A binder to this site has to cover a helical surface where acidic side chains, small alanines and serines, and histidine and tryptophan rings lie side by side. Burying the nonpolar parts is generally favorable, but polar groups that lose their water need new partners. The protein is a WXG100 family type VII secretion target from a Chloroflexota bacterium, and the binder is a 119-residue nanobody. All structures and binding outcomes here come from computation, and none has been measured.

Target sequence: MSPIYNKLGESPVWHINIDQIQRTGISEELDDDLAQLCTDLGDLWSAQLSFTEKLNAFLDHPNDWSKISENLADIRAEVDHIRWHSTSIESPLDTMGQYAYSQLED

Starting nanobody: QVQLAETGGGLVQPGGARTLSCAASESISIFSIMGWYRQAPGKPRELVAEIDSNGRTNYGDSLKGRFTISRDNAANTVNLQMNNLAPEDTALYYCNAYRALGDGSDLYWGQGTQVTVSS

Backbone model:
Amino acid sequence: MSPIYNKLGESPVWHINIDQIQRTGISEELDDDLAQLCTDLGDLWSAQLSFTEKLNAFLDHPNDWSKISENLADIRAEVDHIRWHSTSIESPLDTMGQYAYSQLED
Amino acid sequence: QVQLAETGGGLVQPGGARTLSCAASESISIFSIMGWYRQAPGKPRELVAEIDSNGRTNYGDSLKGRFTISRDNAANTVNLQMNNLAPEDTALYYCNAYRALGDGSDLYWGQGTQVTVSS
Repeated sequence: MSPIYNKLGESPVWHINIDQIQRTGISEELDDDLAQLCTDLGDLWSAQLSFTEKLNAFLDHPNDWSKISENLADIRAEVDHIRWHSTSIESPLDTMGQYAYSQLED
Repeated sequence: QVQLAETGGGLVQPGGARTLSCAASESISIFSIMGWYRQAPGKPRELVAEIDSNGRTNYGDSLKGRFTISRDNAANTVNLQMNNLAPEDTALYYCNAYRALGDGSDLYWGQGTQVTVSS
């Protein structure tokens, strides 16, 4: 994957904020959970992009064991971070789901 | 050019304690996660502990509650308190920092500090 997008500032940037979630109708009483969710979703997006870059770097340097070792350490750290952010969003998603279910009137 | 510097390594007796410290050349507030990994001879680098900007912590599976990570914003350091050290804790301990960006992330590693547990 080429780094041209990053240099030009045209890289795919994705983030979500509390206002976007609140416009769906989720209560403002969940603001702490919403803030945590937005942070973790943004970090998860960044981590998966970085994981892809590091995987490409790993594949680009066959038989260079110093670079292979460095790239695998980077990849392992990104996997740890992806796992952490994925786990962290479970609670706020469960809370939002419970709230949404409570709004059903039938 | 973020630089991370570890201190606090050295030789320690089994059952002993030690505190590792990681100082950053930038404010630690720019990192979404900082932490510690370790690498023993012949083994891959493994997670020891990490802490995010909100103070949430995550620990590697094999530590049995003996290690505690904390951040000190005034000193601009992230610290690892290690208790009840055993020979299997002998390793090169690396500070690590993760800076999430909207279009990716940056990972930074220190040079490592050796902890050797021997009788």

Residues are numbered sequentially along each chain, without an antibody numbering scheme. Each design is compared with the parent sequence, the best so far, which is initially the starting nanobody.

Changing Asp52 to Asn in CDR2 and Tyr98 to Ile in CDR3 is predicted to destabilize the complex. In the parent, Asp52 rests on target Trp84, while Tyr98 lies against target Ala47 and His81 and hydrogen bonds to the backbone of Asp43 and Ala47. Ile has neither ring nor hydroxyl, a plausible cost, although the design cannot be placed reliably on the target.

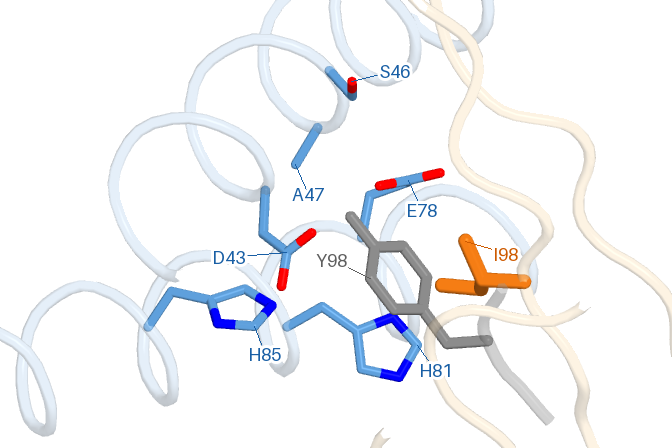
Tyr98 to Ile, with the old side chain gray, the new one orange and target residues, including Asp43, Ala47 and His81, blue. Only one of the repeated predictions is pictured each time, with dashes for its possible hydrogen bonds; the discussion ignores those that don't recur across predictions.

With Tyr98 to Glu and Leu107 to Asp, both in CDR3, computed binding goes down sharply. Leu107 ordinarily covers target Lys54, Asp74 and Ala77. No dependable structure emerges, but the new carboxylates would probably be repelled by this already acidic surface.

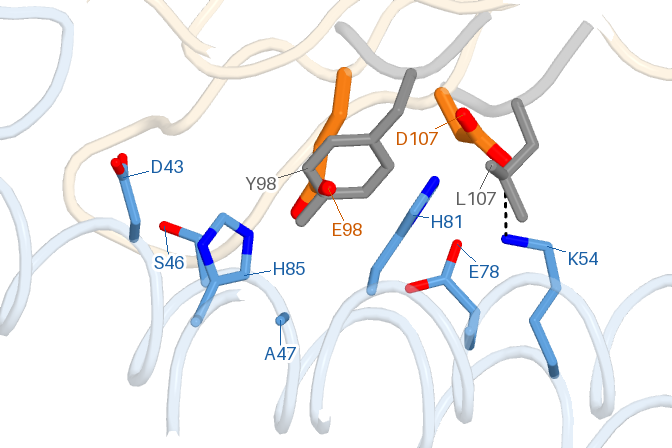
Tyr98 to Glu and Leu107 to Asp near target Asp43, Lys54, Glu78 and His81.

Tyr98 to Arg with Leu107 to Val is predicted to be strongly deleterious. The binding geometry is uncertain. A positive charge might seem suited to an acidic site, yet it apparently cannot make up for removing the ring and shortening the leucine.

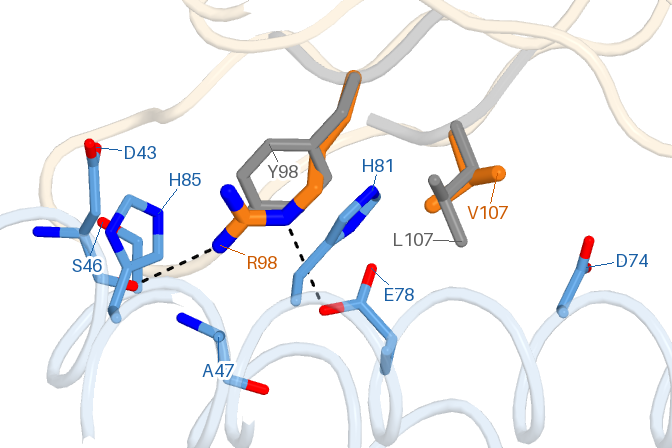
Tyr98 to Arg and Leu107 to Val near target Asp43, Asp74, Glu78 and His81.

In CDR2, Asp52 to Val and Arg56 to His greatly reduce predicted binding. The parent's Arg56 forms a salt bridge with target Asp40, which a shorter, mostly neutral His is unlikely to keep. Branched Val may also fit poorly against target Trp84, though there is no trustworthy pose to check.

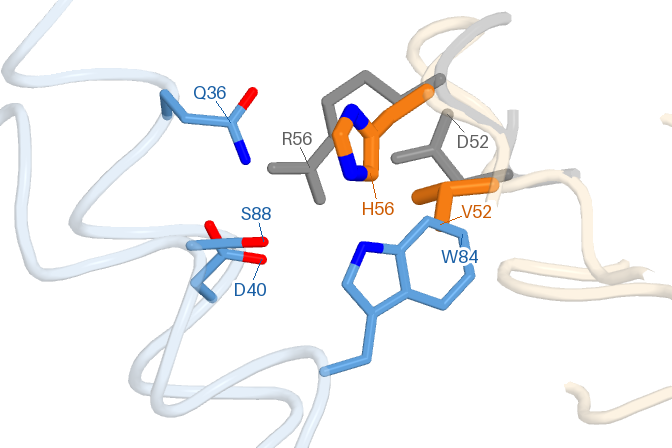
Arg56 to His and Asp52 to Val, overlaid on the parent's pose, with target Gln36, Asp40 and Trp84.

When Asn58 to Leu in CDR2 accompanies Tyr98 to Lys, computed binding goes down. Asn58 lies against target Trp84 in the parent. The new contacts are unresolved, but flexible Lys seems a poor substitute for a flat ring against target His81.

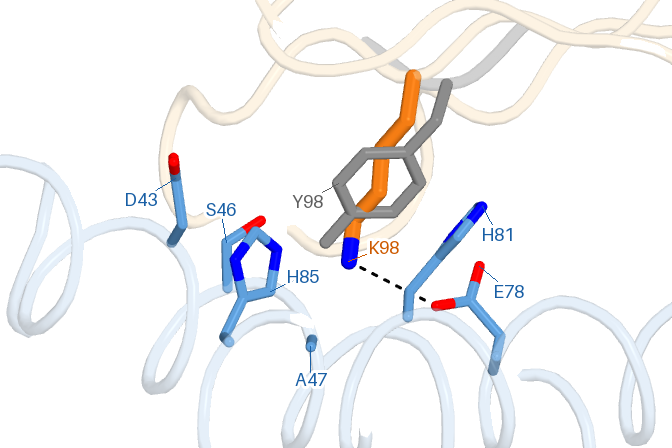
Tyr98 to Lys among target Asp43, Ala47, Glu78 and His81.

Glu50 to Met in CDR2 and Gly102 to Ser in CDR3 are predicted to stabilize the complex. Position 50 gives up a hydrogen bond to target His81 and now lies against Asp80 as well as Trp84, while position 102 only grazes the target before and after. Binder Arg56 gains contact with Trp84, and binder Ser105 loses a hydrogen bond to target Ser50. Replacing a carboxylate near Asp80 with a nonpolar chain may explain the gain, though the changes are not tested separately. Both enter the parent sequence.

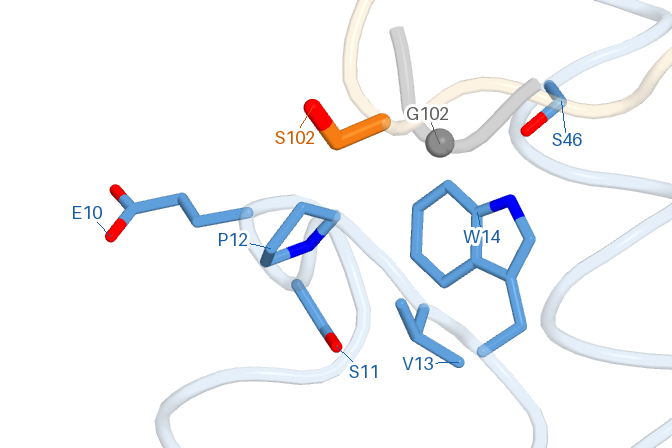
Gly102 to Ser beside target Glu10, Ser11, Trp14 and Ser46.

After Asn54 to Leu and Arg56 to Tyr in CDR2, predicted binding is essentially unchanged. Either residue at 54 merely brushes target Gln36, and Tyr56 keeps the contact with Trp84 while losing that with Gln36. This edge of the interface appears tolerant. Neither change is kept.

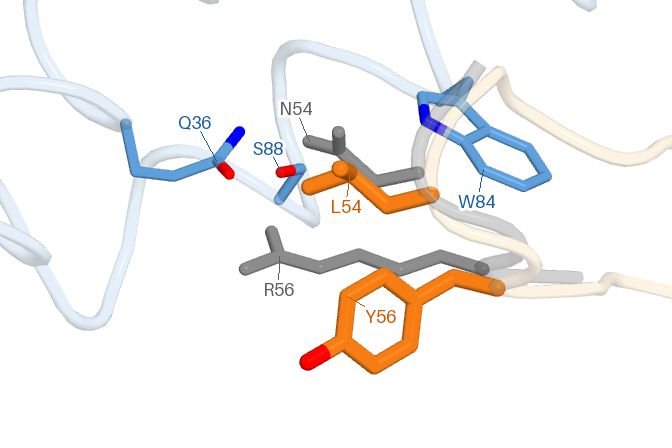
Arg56 to Tyr and Asn54 to Leu with target Gln36, Trp84 and Ser88.

Combining Met50 to Glu, Asp52 to Asn, Tyr98 to His and Ala100 to Pro is predicted to destabilize the complex severely. Glu50 loses contact with target Asp80, while Asn52 stays on Trp84. His98 lacks the hydrogen bond that Tyr98 now makes to the backbone of target Ala77, and Pro100 draws away from Asp43. Binder Ser105 also loses its backbone hydrogen bonds to target Ser46 and Ser50, suggesting a disturbed CDR3 loop.

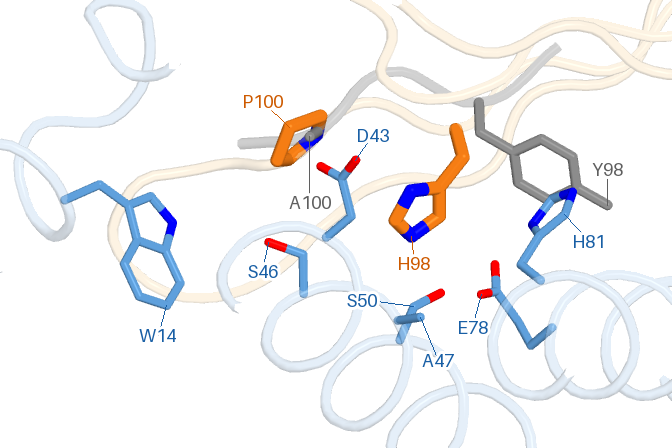
Tyr98 to His and Ala100 to Pro near target Asp43, Ser46, Ala47 and His81.

Ile33 to Phe in CDR1, together with Met50 to Arg, Arg56 to Ser and Ser102 to Thr, sends computed binding far down. The parent's residues 33, 50 and 56 all touch target Trp84, so bulkier Phe and Arg might crowd that ring. Without a credible pose, this remains conjecture.

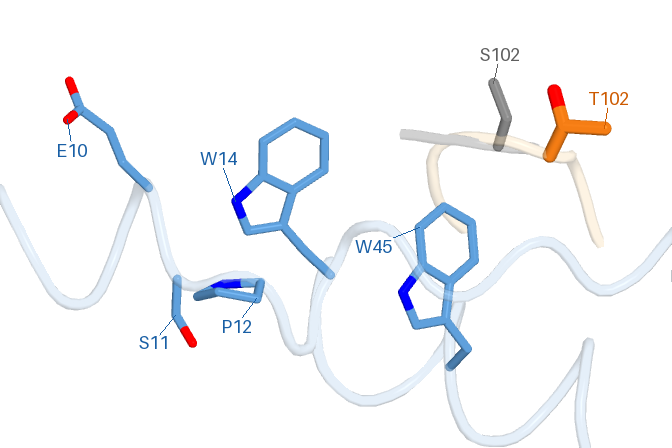
Ser102 to Thr beside target Glu10, Trp14 and Trp45.

A CDR3 design with Tyr98 to Asn, Ala100 to Leu, Ser102 to Tyr and Ser105 to Thr is predicted to be deleterious. Asn98 hydrogen bonds to target His81 but leaves Ala77, and Thr105 keeps its backbone bond to Ser50 but lets go of Ser46. Leu100 stays on target Asp43. New contacts from binder Tyr102 to target Glu10 and from binder Trp109 to target Ala73 seem insufficient compensation.

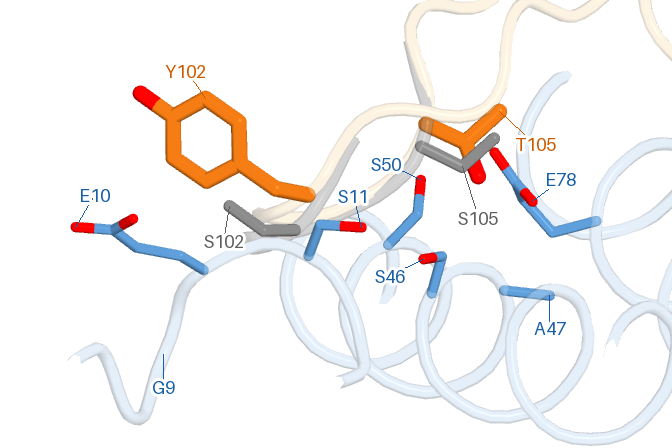
Ser105 to Thr and Ser102 to Tyr with target Glu10, Ser46 and Ser50.

For Arg56 to His plus Tyr98 to Asn, predicted binding is greatly reduced. Both side chains shrink, which could weaken packing on target Gln36 and Trp84 at one position and Ala77 at the other. The modelled complex is too uncertain to confirm this.

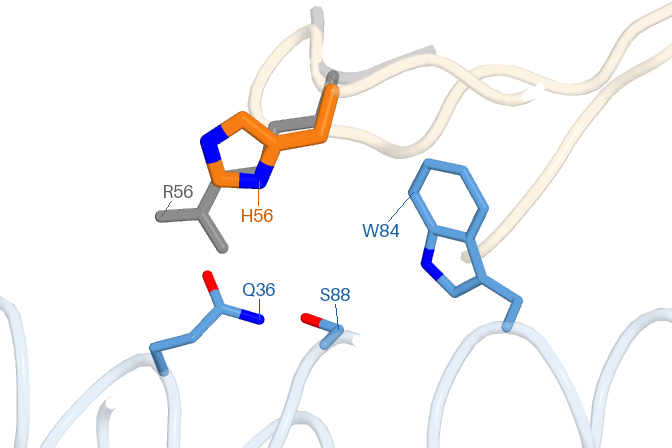
Arg56 to His near target Gln36, Trp84 and Ser88.

Asp52 to Glu, Arg56 to Ser, Leu101 to Arg and Leu107 to Arg are together predicted to be highly deleterious. In the parent, the Leu101 backbone hydrogen bonds to target Trp14 and Ser46. The design has no reliable placement, but one possible cost is putting charged Arg107 beside target Lys54, where leucine offers nonpolar contact.

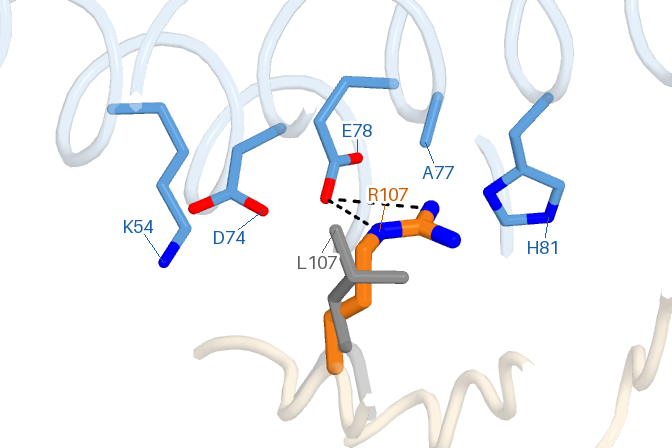
Leu107 to Arg among target Lys54, Asp74 and Ala77.

With Arg56 to Ser, Tyr98 to Trp, Leu101 to Arg and Asp103 to Ser, computed binding goes up. Trp98 still lies against target Ala77 and His81, and hydrogen bonds to His81 in place of the Ala77 backbone. Ser56 remains on target Trp84, and Ser103 hardly reaches Leu49. Position 101 loses its backbone bonds, and binder Ser105 its hold on target Ser46. The larger ring, or one less acid facing an acidic target, may outweigh those losses. All four changes pass into the parent sequence.

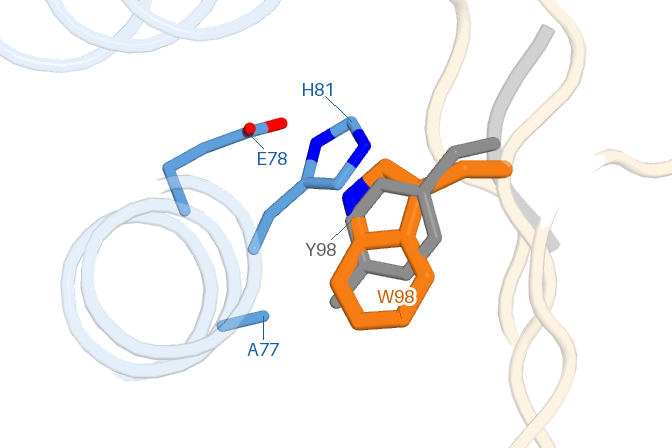
Tyr98 to Trp with target Ala77, Glu78 and His81.

Thr57 to Ser and Asn58 to Asp in CDR2, with Asn96 to Asp and Leu107 to Ile in CDR3, sharply reduce predicted binding. Contacts at 57 and 58 hold steady, Asp96 gains a hydrogen bond to target His81, and Ile107 trades Asp74 for Lys54, Glu78 and His81. Binder Trp98 leaves target Ala77 for Asp43 and Ala47. These contacts do not explain so large a drop, though the added negative charge might.

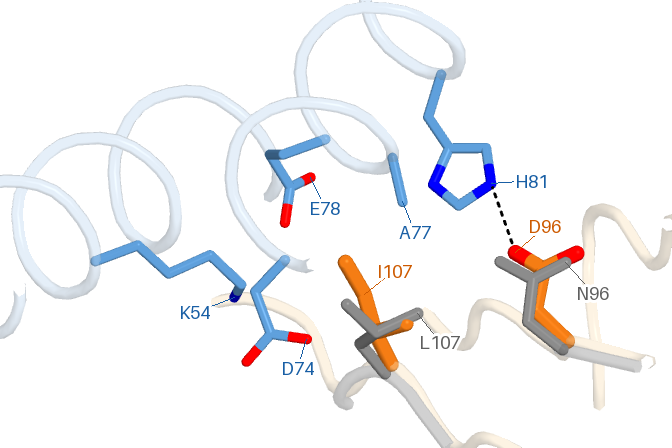
Leu107 to Ile and Asn96 to Asp near target Lys54, Ala77, Glu78 and His81.

The pairing of Ile33 to Met and Met50 to His is predicted to destabilize the complex strongly. His50 keeps target Asp80 but loses Trp84, and binder Leu107 comes off target Ala77. Met33 adds contact with target His81, and hydrogen bonds appear elsewhere, so the lost nonpolar packing may matter more than these gains.

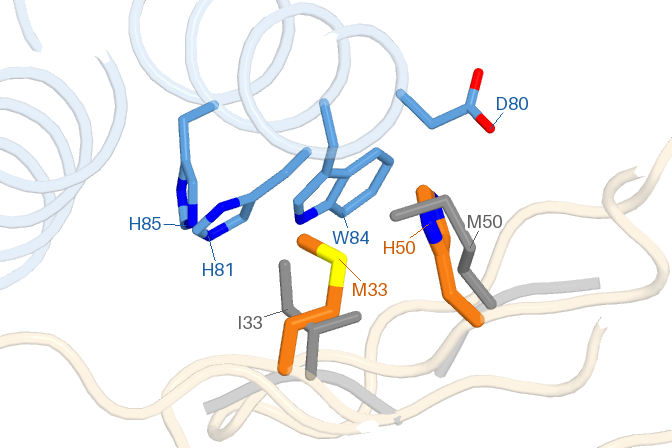
Ile33 to Met and Met50 to His with target Asp80, His81 and Trp84.

On changing Trp98 to Phe and Leu107 to Glu, computed binding falls steeply. No convincing pose results. Phe cannot reproduce the indole's hydrogen bond to target His81, and Glu would bring a like charge close to target Asp74, so either could contribute.

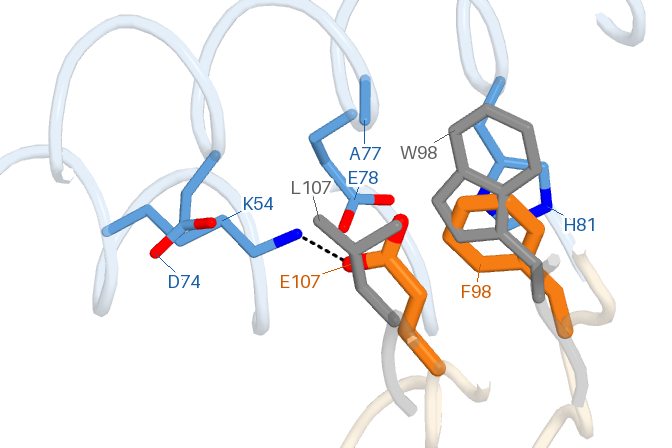
Trp98 to Phe and Leu107 to Glu near target Asp74, Ala77 and His81.

Ala100 to Ser with Ser105 to Phe is predicted to be beneficial. Position 100 has no persistent contact in either form. Phe105 gives up the serine's side-chain hydrogen bond to target Ser50, keeps the backbone one, and spreads over Ser46, Ala47 and His81. The binder's Gly104 backbone gains a bond to target Ser46, while Leu107 loses target Ala77. Burial of the new ring is the likeliest explanation, though it is not isolated. This design becomes the parent sequence.

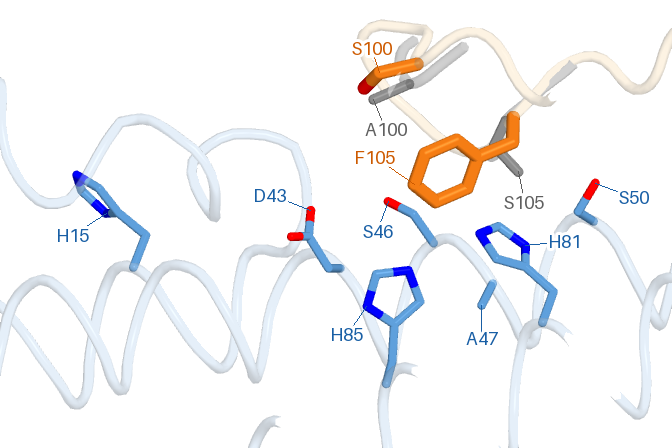
Ser105 to Phe and Ala100 to Ser with target Ser46, Ala47, Ser50 and His81.

Met50 to His, Asn58 to Trp, Ser103 to Tyr and Phe105 to Ile leave predicted binding much reduced. The new arrangement is unclear, but the design removes both the methionine on target Trp84 and the ring over Ala47, and aromatic bulk elsewhere apparently does not replace them.

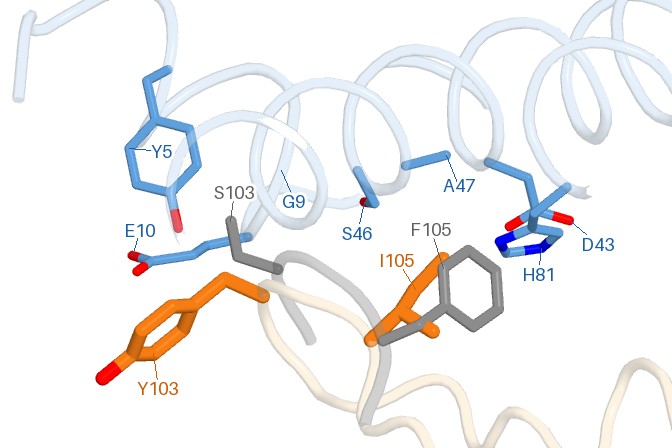
Phe105 to Ile and Ser103 to Tyr near target Tyr5, Glu10, Ser46 and His81.

Ile33 to Val, Ser56 to Leu, Thr57 to Gln and Phe105 to Pro lower computed binding. Val33 and Leu56 stay on target Trp84, which Gln57 only skims. Pro105, lacking both an aromatic ring and a backbone NH, retains just a glancing contact with target Ser50. The binder shifts and finds new hydrogen bonds to target Asp43 and His81, but its Trp98 loses the bond to His81 and its Arg101 loses a salt bridge with target Glu53.

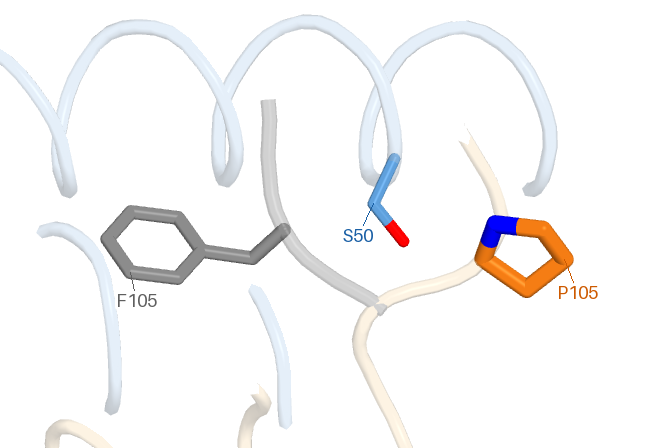
Phe105 to Pro beside target Ser50, with the old binder overlaid on the new pose.

The best design overall is the one that introduces Ala100 to Ser and Ser105 to Phe. It also carries Glu50 to Met, Arg56 to Ser, Tyr98 to Trp, Leu101 to Arg, Gly102 to Ser and Asp103 to Ser. Its predicted binding is greatly improved over the start, and its interface is modelled with moderate confidence.

Final nanobody: QVQLAETGGGLVQPGGARTLSCAASESISIFSIMGWYRQAPGKPRELVAMIDSNGSTNYGDSLKGRFTISRDNAANTVNLQMNNLAPEDTALYYCNAWRSRSSGFDLYWGQGTQVTVSS

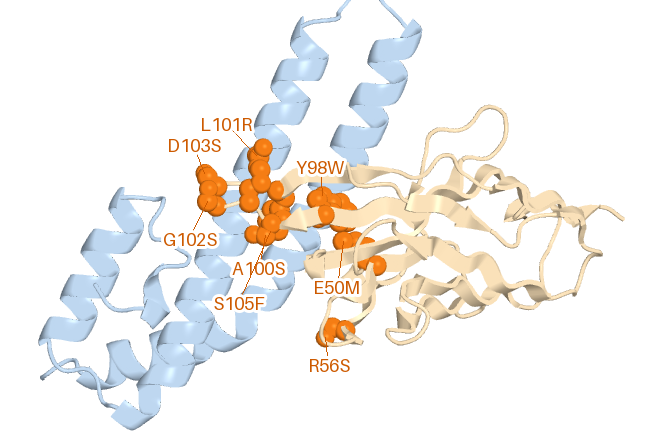
The final complex, with the target pale blue, the binder pale orange and side chains that differ from the start as orange spheres.

The predictions favor a binder that lays aromatic and nonpolar side chains across this acidic helical face. At binder position 98 they prefer a large ring that can hydrogen bond, with Trp reaching target Ala77, Glu78 and His81. They favor Phe at 105 over target Ser46, Ala47 and His81, Met at 50 against Asp80 and Trp84, and Leu at 107 against Lys54 and Asp74. In support, binder Ile33, Asp52, Ser56 and Asn58 surround target Trp84, the CDR3 backbone bonds to target Ser46 and Ser50, and binder Arg101 pairs with target Glu53. Framework Tyr37 and Trp109 hydrogen bond to target Asp80 and Asp74, respectively.

The predictions disfavor new acids in the interface, smaller or nonaromatic residues at 98, charged residues or His at 50, Ile or Pro in place of Phe105, and every replacement tried for Leu107. Because each design changes several residues at once, these preferences are inferred from combinations.